A surface crowded with aspartate and glutamate poses a chemical problem: these charged side chains are well solvated, and a binder that covers them must make up for the water it displaces. This site on a copper-transporting P-type ATPase is such a surface, made mostly of acidic loops, with a few basic residues and a small hydrophobic patch.

Target sequence: MKKTYKIEVDCANCANLMEDAARKTPGVASATVNFMTQKMNVEFEEGQDPGQVMKAVLKACRKVEPDCEIEL

Starting antibody Fv: VH: QVQLVQSGAEVKKPGASVKVSCKAFGYTFTSYKMHWVRQAPGQGLEWVGWIILRFGVTNYAQKFQGRVTMTRDTSISTAYMELSRLRSDDTAVYYCARSLNLKGILDIWGQGTMVTVSS VL: DIQMTQSPSSVSASVGDRVTIACRASESISDRLNWYQQRPGKAPQLLIYAASNLQSGVPSRFSGSGSGTDFTLTINSLQPEDFATYYCQQKGNMRMTFGGGTKLEIK

In silico complex, binder last:
Amino acid sequence: MKKTYKIEVDCANCANLMEDAARKTPGVASATVNFMTQKMNVEFEEGQDPGQVMKAVLKACRKVEPDCEIEL
Amino acid sequence: QVQLVQSGAEVKKPGASVKVSCKAFGYTFTSYKMHWVRQAPGQGLEWVGWIILRFGVTNYAQKFQGRVTMTRDTSISTAYMELSRLRSDDTAVYYCARSLNLKGILDIWGQGTMVTVSS
Amino acid sequence: DIQMTQSPSSVSASVGDRVTIACRASESISDRLNWYQQRPGKAPQLLIYAASNLQSGVPSRFSGSGSGTDFTLTINSLQPEDFATYYCQQKGNMRMTFGGGTKLEIK
């Protein structure tokens, strides 16, 4: 299952860091963050609750960038 | 000097649209977001939305979704806010204000544009 | 949306007084809370950012404190130019909200 989320990122490198943090989060099969569109695309592993996985994604992103915001 | 200069006051009838401009001086326009904030007479501040000036990506307050459009022209360092299907409770001063970082710090404000909606 | 409850809605005070204004967020916003001053007929001006940092050019009699859900603006030794309306504003998510405002009036 794939979902798209709004994300606030200040630079292209920042977008890459958020993408990497999302990809490393348990329950995420793949993720991309696009700096130009301010969108995060997430593909979830089978049987995962997107709401709970995305709370973990946001937490992981905030370890890298404390002010990171994802609209959940 | 850093400043935001807005277009002049507008008087509109219900059902019309209004487009307010905000021209930036003295800084790199595309490095910032532009926010729009309104204030009805005797009331508090109400956030309308923001635009990322470099890319044109917008985020609107839910109340205004479907009625507001924020745009910009980077060649003249000018941001715009258009509000459609006006009604009397849209009467307010509309401010533009810039932010740089993710903390939403509005450090420079325009002088405001009074929009009056009346029959 | 994160709601901001600002109190009091108005306060009467004399020149030289200390005034404290409070804002409470409906959920934790860490330090992502900014304060603005608005004089009658003027645009708002940034006063305090990220809960406690004084904006350049703002007098040291202004201070901010708090984190999480509870935030305070303190004005020591009020001056005539401080009689204005004060607003808090959150950025705990992508959508901002302002507190309802506190009108500070001369007694």

All structures and binding effects here are computed, and none has been tested by experiment. Numbering is sequential along each chain and follows no antibody scheme. Antibody residues are labelled VH or VL, and unlabelled ones belong to the target. Each variant is made from, and compared with, the working design, meaning the best one so far.

## Lysine at VH 57

The first variant has lysine in place of VH Val57, a CDR-H2 residue that rests against Thr37 and Gln38. It scores far below the starting design. No reliable bound arrangement emerges, perhaps because a larger side chain fits poorly here.

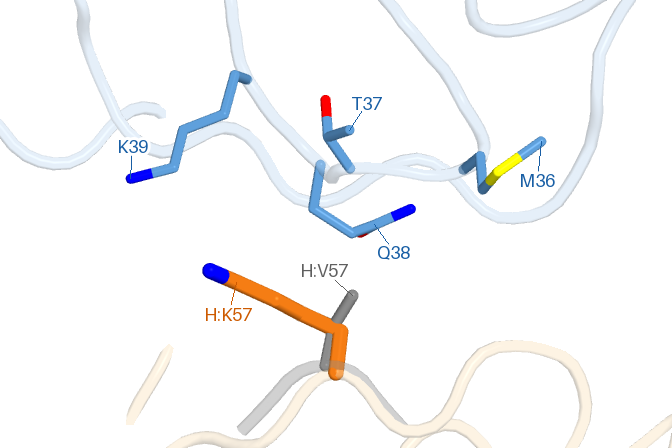
Lysine (orange) in place of VH Val57 (gray), with target Met36, Thr37, Gln38 and Lys39 (blue). Only one of the repeated predictions is pictured each time, with dashes for its possible hydrogen bonds; the description keeps to bonds found in a majority of the models.

## Leucine at VH 54

Leucine goes in place of VH Arg54, which only grazes Phe35 from CDR-H2. The mutation is predicted to be harmless but brings no gain, so arginine stays. Although hydrophobic, the leucine finds no lasting contact with the target.

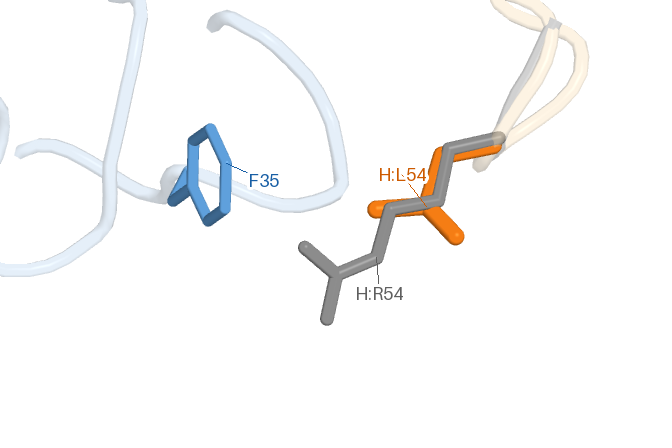
Leucine in place of VH Arg54, with target Phe35.

## Asparagine at VL 92

In CDR-L3, asparagine stands in place of VL Gly92, which lightly touches Arg62 and Glu69. Predicted binding is about unchanged, and glycine stays. Asparagine makes the same faint contacts. A salt bridge from VH Lys33 to Asp10 and a backbone hydrogen bond between VL Asn93 and Glu69 appear, without evident benefit.

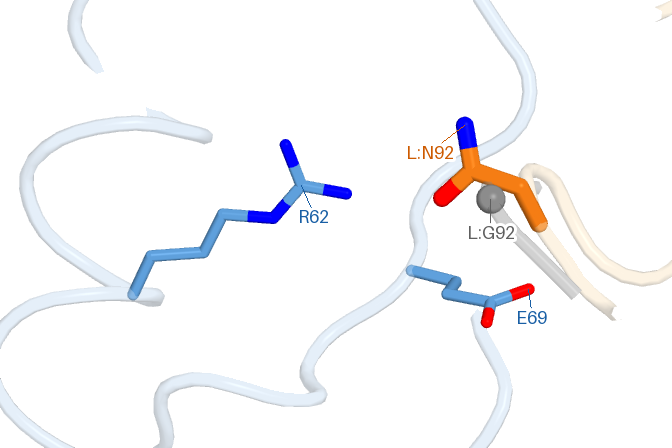
Asparagine in place of VL Gly92, with target Arg62 and Glu69.

## Tryptophan at VH 59

Next comes tryptophan in place of VH Asn59, a CDR-H2 residue that just reaches Lys6. This variant scores far above the start and becomes the working design. Tryptophan lies against Lys6 and Glu71, while VH Lys33 gains a salt bridge to Asp10 and VL Asn93 settles against Glu69. The broad ring probably fills unused space, covering the hydrocarbon portions of the charged side chains.

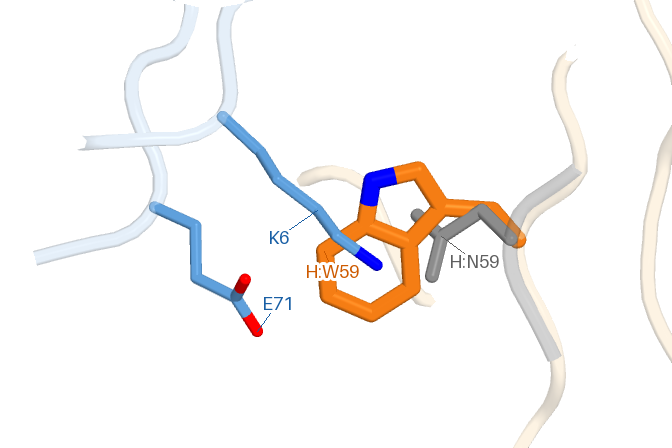
Tryptophan in place of VH Asn59, with target Lys6 and Glu71.

## Tyrosine at VH 55

Tyrosine in place of VH Phe55 adds a hydroxyl to the CDR-H2 ring that covers Phe35 and Met36. The variant is predicted to bind much more weakly. Tyrosine keeps Phe35 but loses Met36, and neighboring contacts shift: VH Val57 leaves Thr37 and VH Trp59 leaves Glu71. The hydrophobic patch may accommodate the polar group poorly.

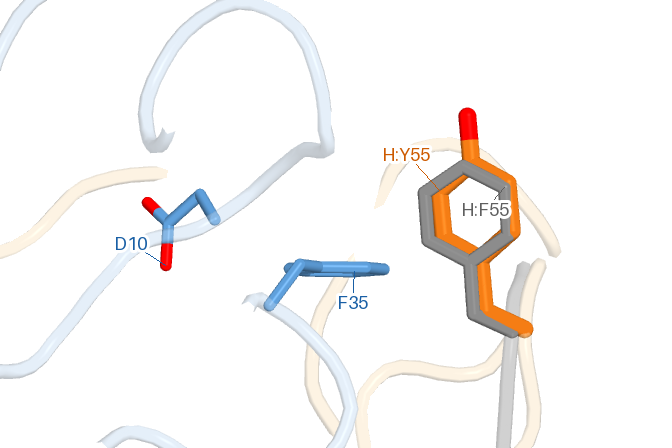
Tyrosine in place of VH Phe55, with target Asp10 and Phe35 and the earlier binder overlaid on the new pose.

## Glutamine at VL 91

This variant carries glutamine in place of VL Lys91, which forms a salt bridge from CDR-L3 to Glu8. The mutation is predicted to be very harmful. Glutamine merely brushes Glu69, and amid other rearrangements VH Lys33 loses its bridge to Asp10. A neutral amide apparently cannot substitute for a positive charge among these acids.

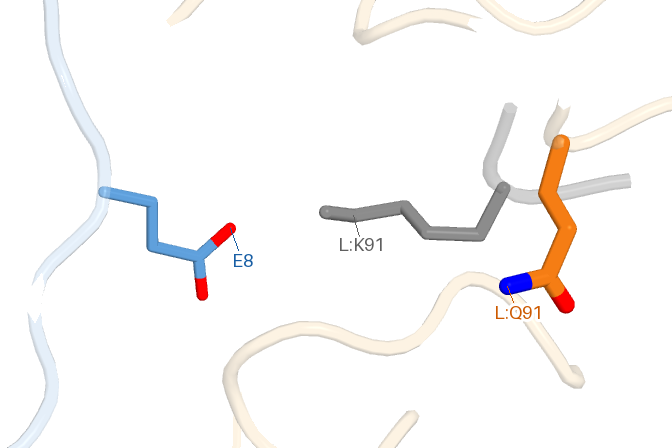
Glutamine in place of VL Lys91, with target Glu8.

## Phenylalanine at VH 54

Phenylalanine is tried in place of VH Arg54, at the fringe of Phe35. It scores below the working design. The ring gains no stable contact, and VL Arg95 now sits near the like-charged Lys6, though neither observation clearly explains the loss.

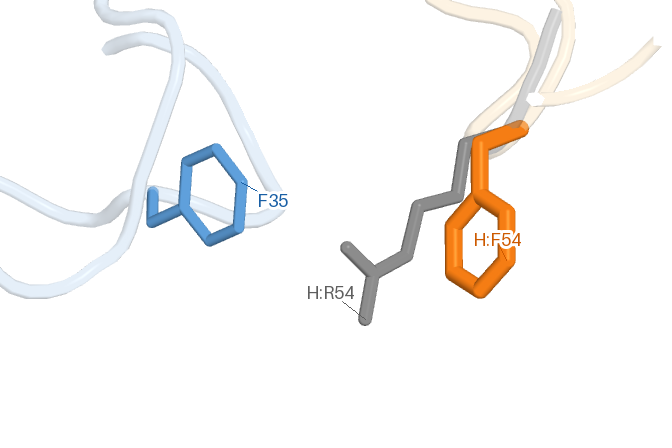
Phenylalanine in place of VH Arg54, with target Phe35.

## Tyrosine at VH 57

Tyrosine in place of VH Val57 brings a ring to the position contacting Thr37 and Gln38. Much weaker binding is predicted, with no dependable model of the complex. Lysine and tyrosine differ chemically but are both larger than valine, which suggests that space is limited.

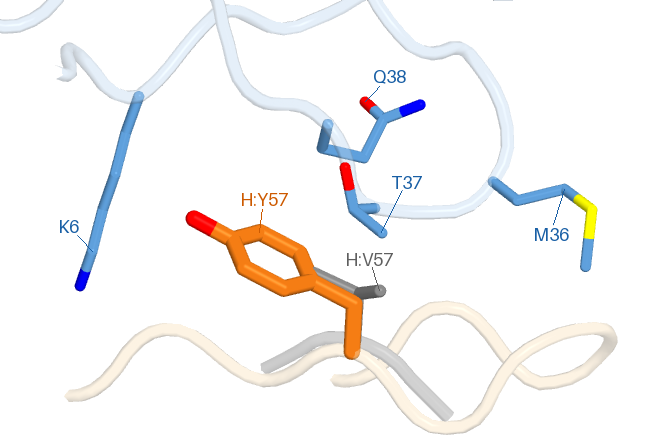
Tyrosine in place of VH Val57, with target Lys6, Met36, Thr37 and Gln38.

## VH 50 and VL 32

Asparagine goes in place of VH Trp50, which lies against Glu8, and aspartate in place of VL Arg32. That CDR-L1 arginine sits near Arg62, forms a salt bridge with Asp67 and hydrogen bonds to the Pro66 backbone. The pair scores far below the working design, and its placement on the target is uncertain. Lost aromatic packing, a new acid facing Asp67, or both could be responsible.

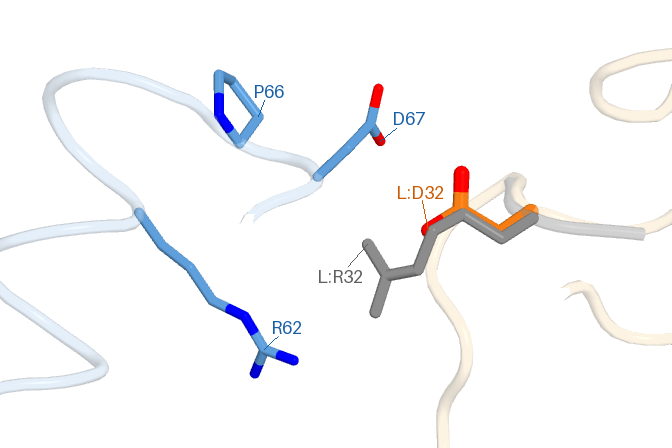
Aspartate in place of VL Arg32, overlaid on the earlier pose, with target Arg62, Pro66 and Asp67.

## VH 52 and VH 55

Leucine in place of VH Ile52, which contacts Gln38, accompanies methionine in place of VH Phe55, which covers Phe35 and Met36. Together they are predicted to be very harmful, leaving no well-defined binding mode. Both are still hydrophobic, so shape probably matters, although their effects cannot be separated.

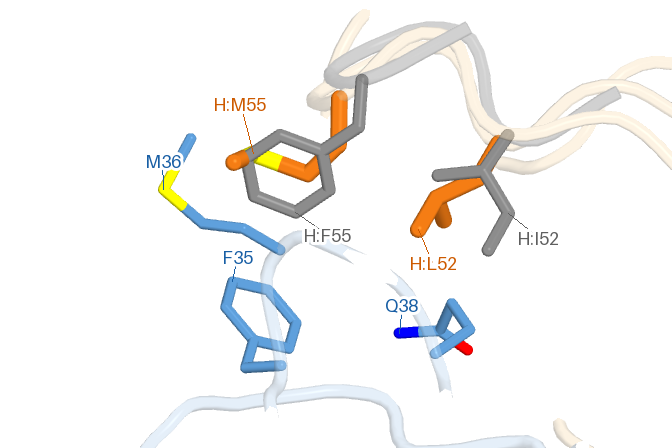
Leucine and methionine in place of VH Ile52 and VH Phe55, with target Phe35, Met36 and Gln38.

## Valine at VH 54

Valine in place of VH Arg54 shortens the side chain that skims Phe35. The variant is predicted to bind more weakly. Valine makes no persistent contact, VL Arg95 approaches Lys6, and Glu69 exchanges packing with VL Asn93 for a bridge to VL Arg32. Why leucine is tolerated in the starting design while valine costs something here is unclear.

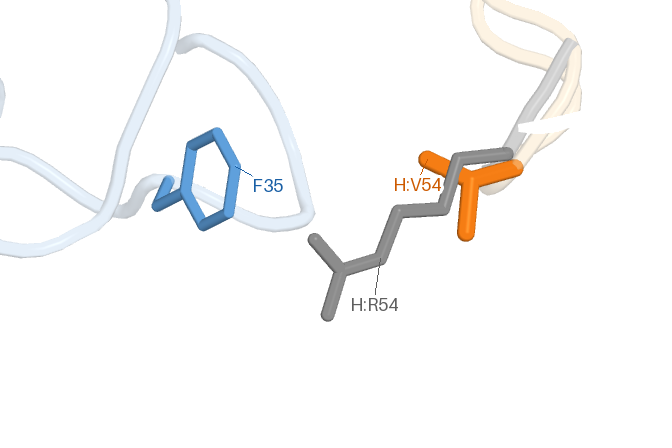
Valine in place of VH Arg54, with target Phe35.

## Glycine at VH 101

In CDR-H3, glycine goes in place of VH Asn101, which has only glancing contact with Glu8 and Asp10. The mutation is predicted to be helpful and joins the working design. Glycine touches those acids just as lightly, while VL Arg32 gains a bridge to Glu69 and VL Asn93 loses its packing there. The previous variant shows that same exchange, so it is an insufficient explanation. Glycine may instead let the loop bend more comfortably.

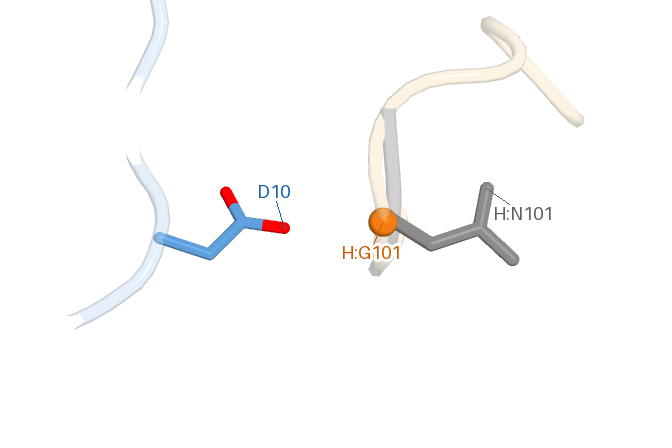
Glycine in place of VH Asn101, with target Asp10.

## Leucine at VL 94

Here leucine stands in place of VL Met94, a CDR-L3 residue nestled among Lys6, Ile7, Glu8 and Glu69. It scores about level with the working design and is not kept. Leucine trades Ile7 for Glu71, and a backbone hydrogen bond between VH Thr58 and Lys6 disappears. Either hydrophobic side chain seems to serve.

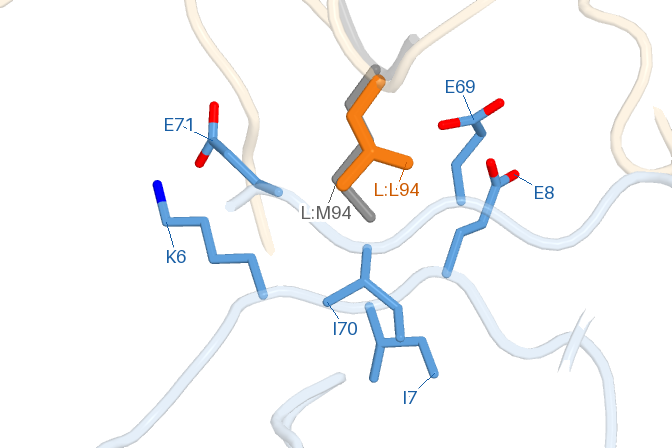
Leucine in place of VL Met94, with target Lys6 to Glu8 and Glu69 to Glu71.

## Asparagine at VL 31

Asparagine in place of VL Asp31 removes a negative charge in CDR-L1 close to Asp67. The predicted effect is neutral, so aspartate remains. Asparagine hardly meets Asp67, and the VH Thr58 hydrogen bond to Lys6 is lost. Any relief of repulsion may be small or offset.

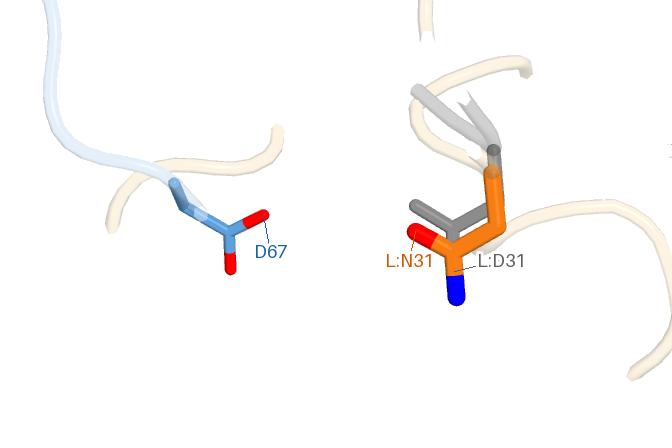
Asparagine in place of VL Asp31, with target Asp67.

## VH 54 and VH 102

This variant combines tyrosine in place of VH Arg54, beside Phe35, with histidine in place of VH Leu102, which fits among Glu8, Asp10, Glu65 and Asp67. It scores far below the working design. Tyrosine holds no steady contact. Histidine retains only Asp67, adding a hydrogen bond to it, while VH Lys103 loses its packing and salt bridge there. Disrupted CDR-H3 contacts are a plausible cause, but the tyrosine may contribute.

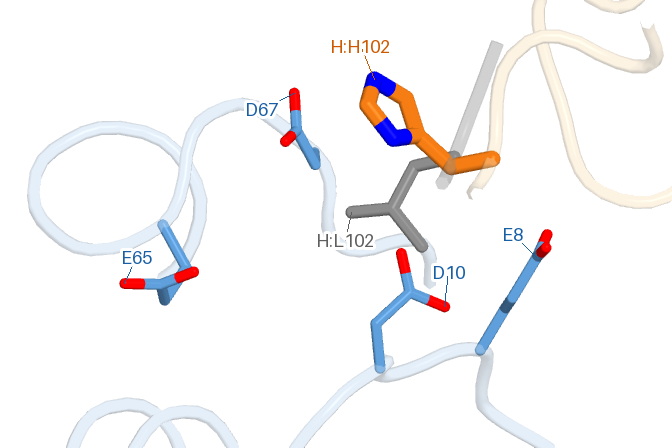
Histidine in place of VH Leu102, with target Glu8, Asp10, Glu65 and Asp67.

## VL 94 and VL 96

Leucines go in place of both VL Met94, which contacts Lys6, Ile7, Glu8 and Glu69, and VL Met96, which has no consistent target contact. The variant is predicted to bind more tightly and becomes the working design. VL Leu94 again trades Ile7 for Glu71, and the VH Thr58 hydrogen bond is lost. Now, however, Glu69 gains backbone hydrogen bonds with VL Asn93 and VL Leu94, plus a salt bridge with VL Lys91. Since VL Leu94 alone is neutral, VL Leu96 appears to matter, by itself or in combination. It stays off the target and may act by reshaping CDR-L3.

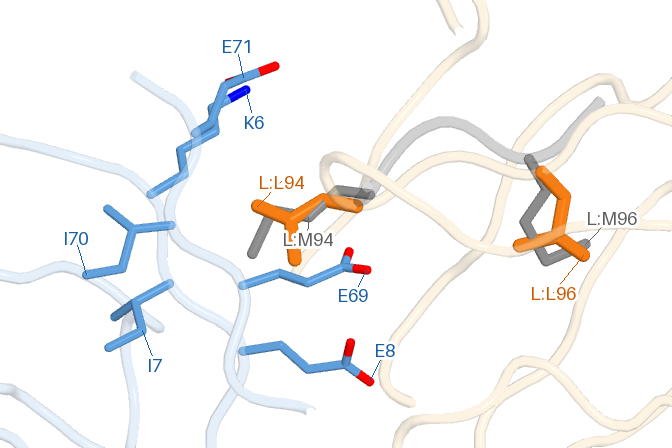
Leucines in place of VL Met94 and VL Met96, with target Lys6 to Glu8 and Glu69 to Glu71.

## Tyrosine at VL 91

Tyrosine is put in place of VL Lys91, which now bridges both Glu8 and Glu69. This mutation is predicted to be very harmful, and the complex cannot be modeled with confidence. As with glutamine, the lost charge is a likely cause, perhaps compounded by bulk.

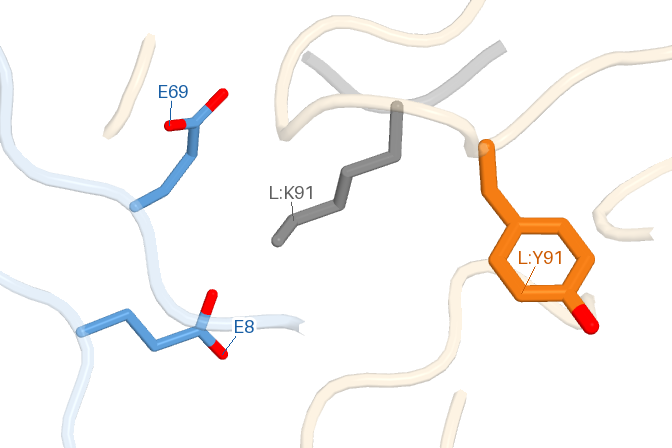
Tyrosine in place of VL Lys91, with target Glu8 and Glu69.

## The resulting design and its lessons

The best design carries VH Trp59, VH Gly101, VL Leu94 and VL Leu96. It scores far above the start, and its interface is modeled with confidence.

Final sequence: VH: QVQLVQSGAEVKKPGASVKVSCKAFGYTFTSYKMHWVRQAPGQGLEWVGWIILRFGVTWYAQKFQGRVTMTRDTSISTAYMELSRLRSDDTAVYYCARSLGLKGILDIWGQGTMVTVSS VL: DIQMTQSPSSVSASVGDRVTIACRASESISDRLNWYQQRPGKAPQLLIYAASNLQSGVPSRFSGSGSGTDFTLTINSLQPEDFATYYCQQKGNLRLTFGGGTKLEIK

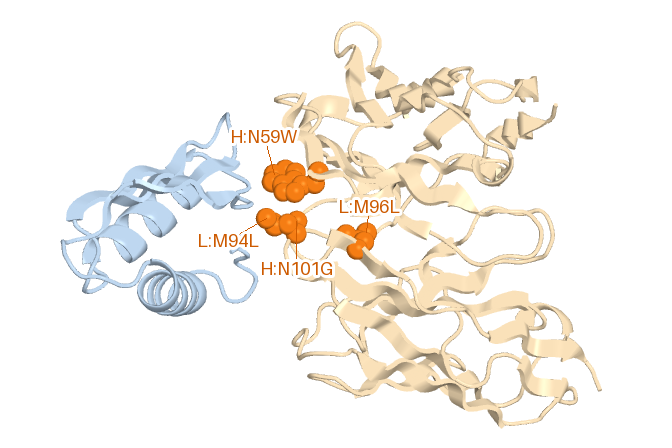
The final complex, with the target pale blue, the binder pale orange and the mutated side chains as orange spheres.

The predictions favor positive side chains facing the target's acids: VH Lys33 at Glu8 and Asp10, VH Lys103 at Asp67, VL Arg32 at Asp67 and Glu69, VL Lys91 at Glu8 and Glu69, and VL Arg95 at Glu71. The evidence is most direct for VL Lys91.

They also favor well-fitted nonpolar packing. That means phenylalanine at VH 55 on the hydrophobic patch, compact valine at VH 57, and tryptophan at VH 59, which in the final model lies against Lys6 and Gln38. VH Trp50, VH Ile52 and VH Leu102 look worth keeping, though each is changed only as part of a pair. Within the CDR3 loops, glycine at VH 101 and the combined leucines at VL 94 and VL 96 are preferred.

The models argue against removing the charge at VL 91, enlarging VH 57, adding a hydroxyl at VH 55, or putting phenylalanine or valine at VH 54.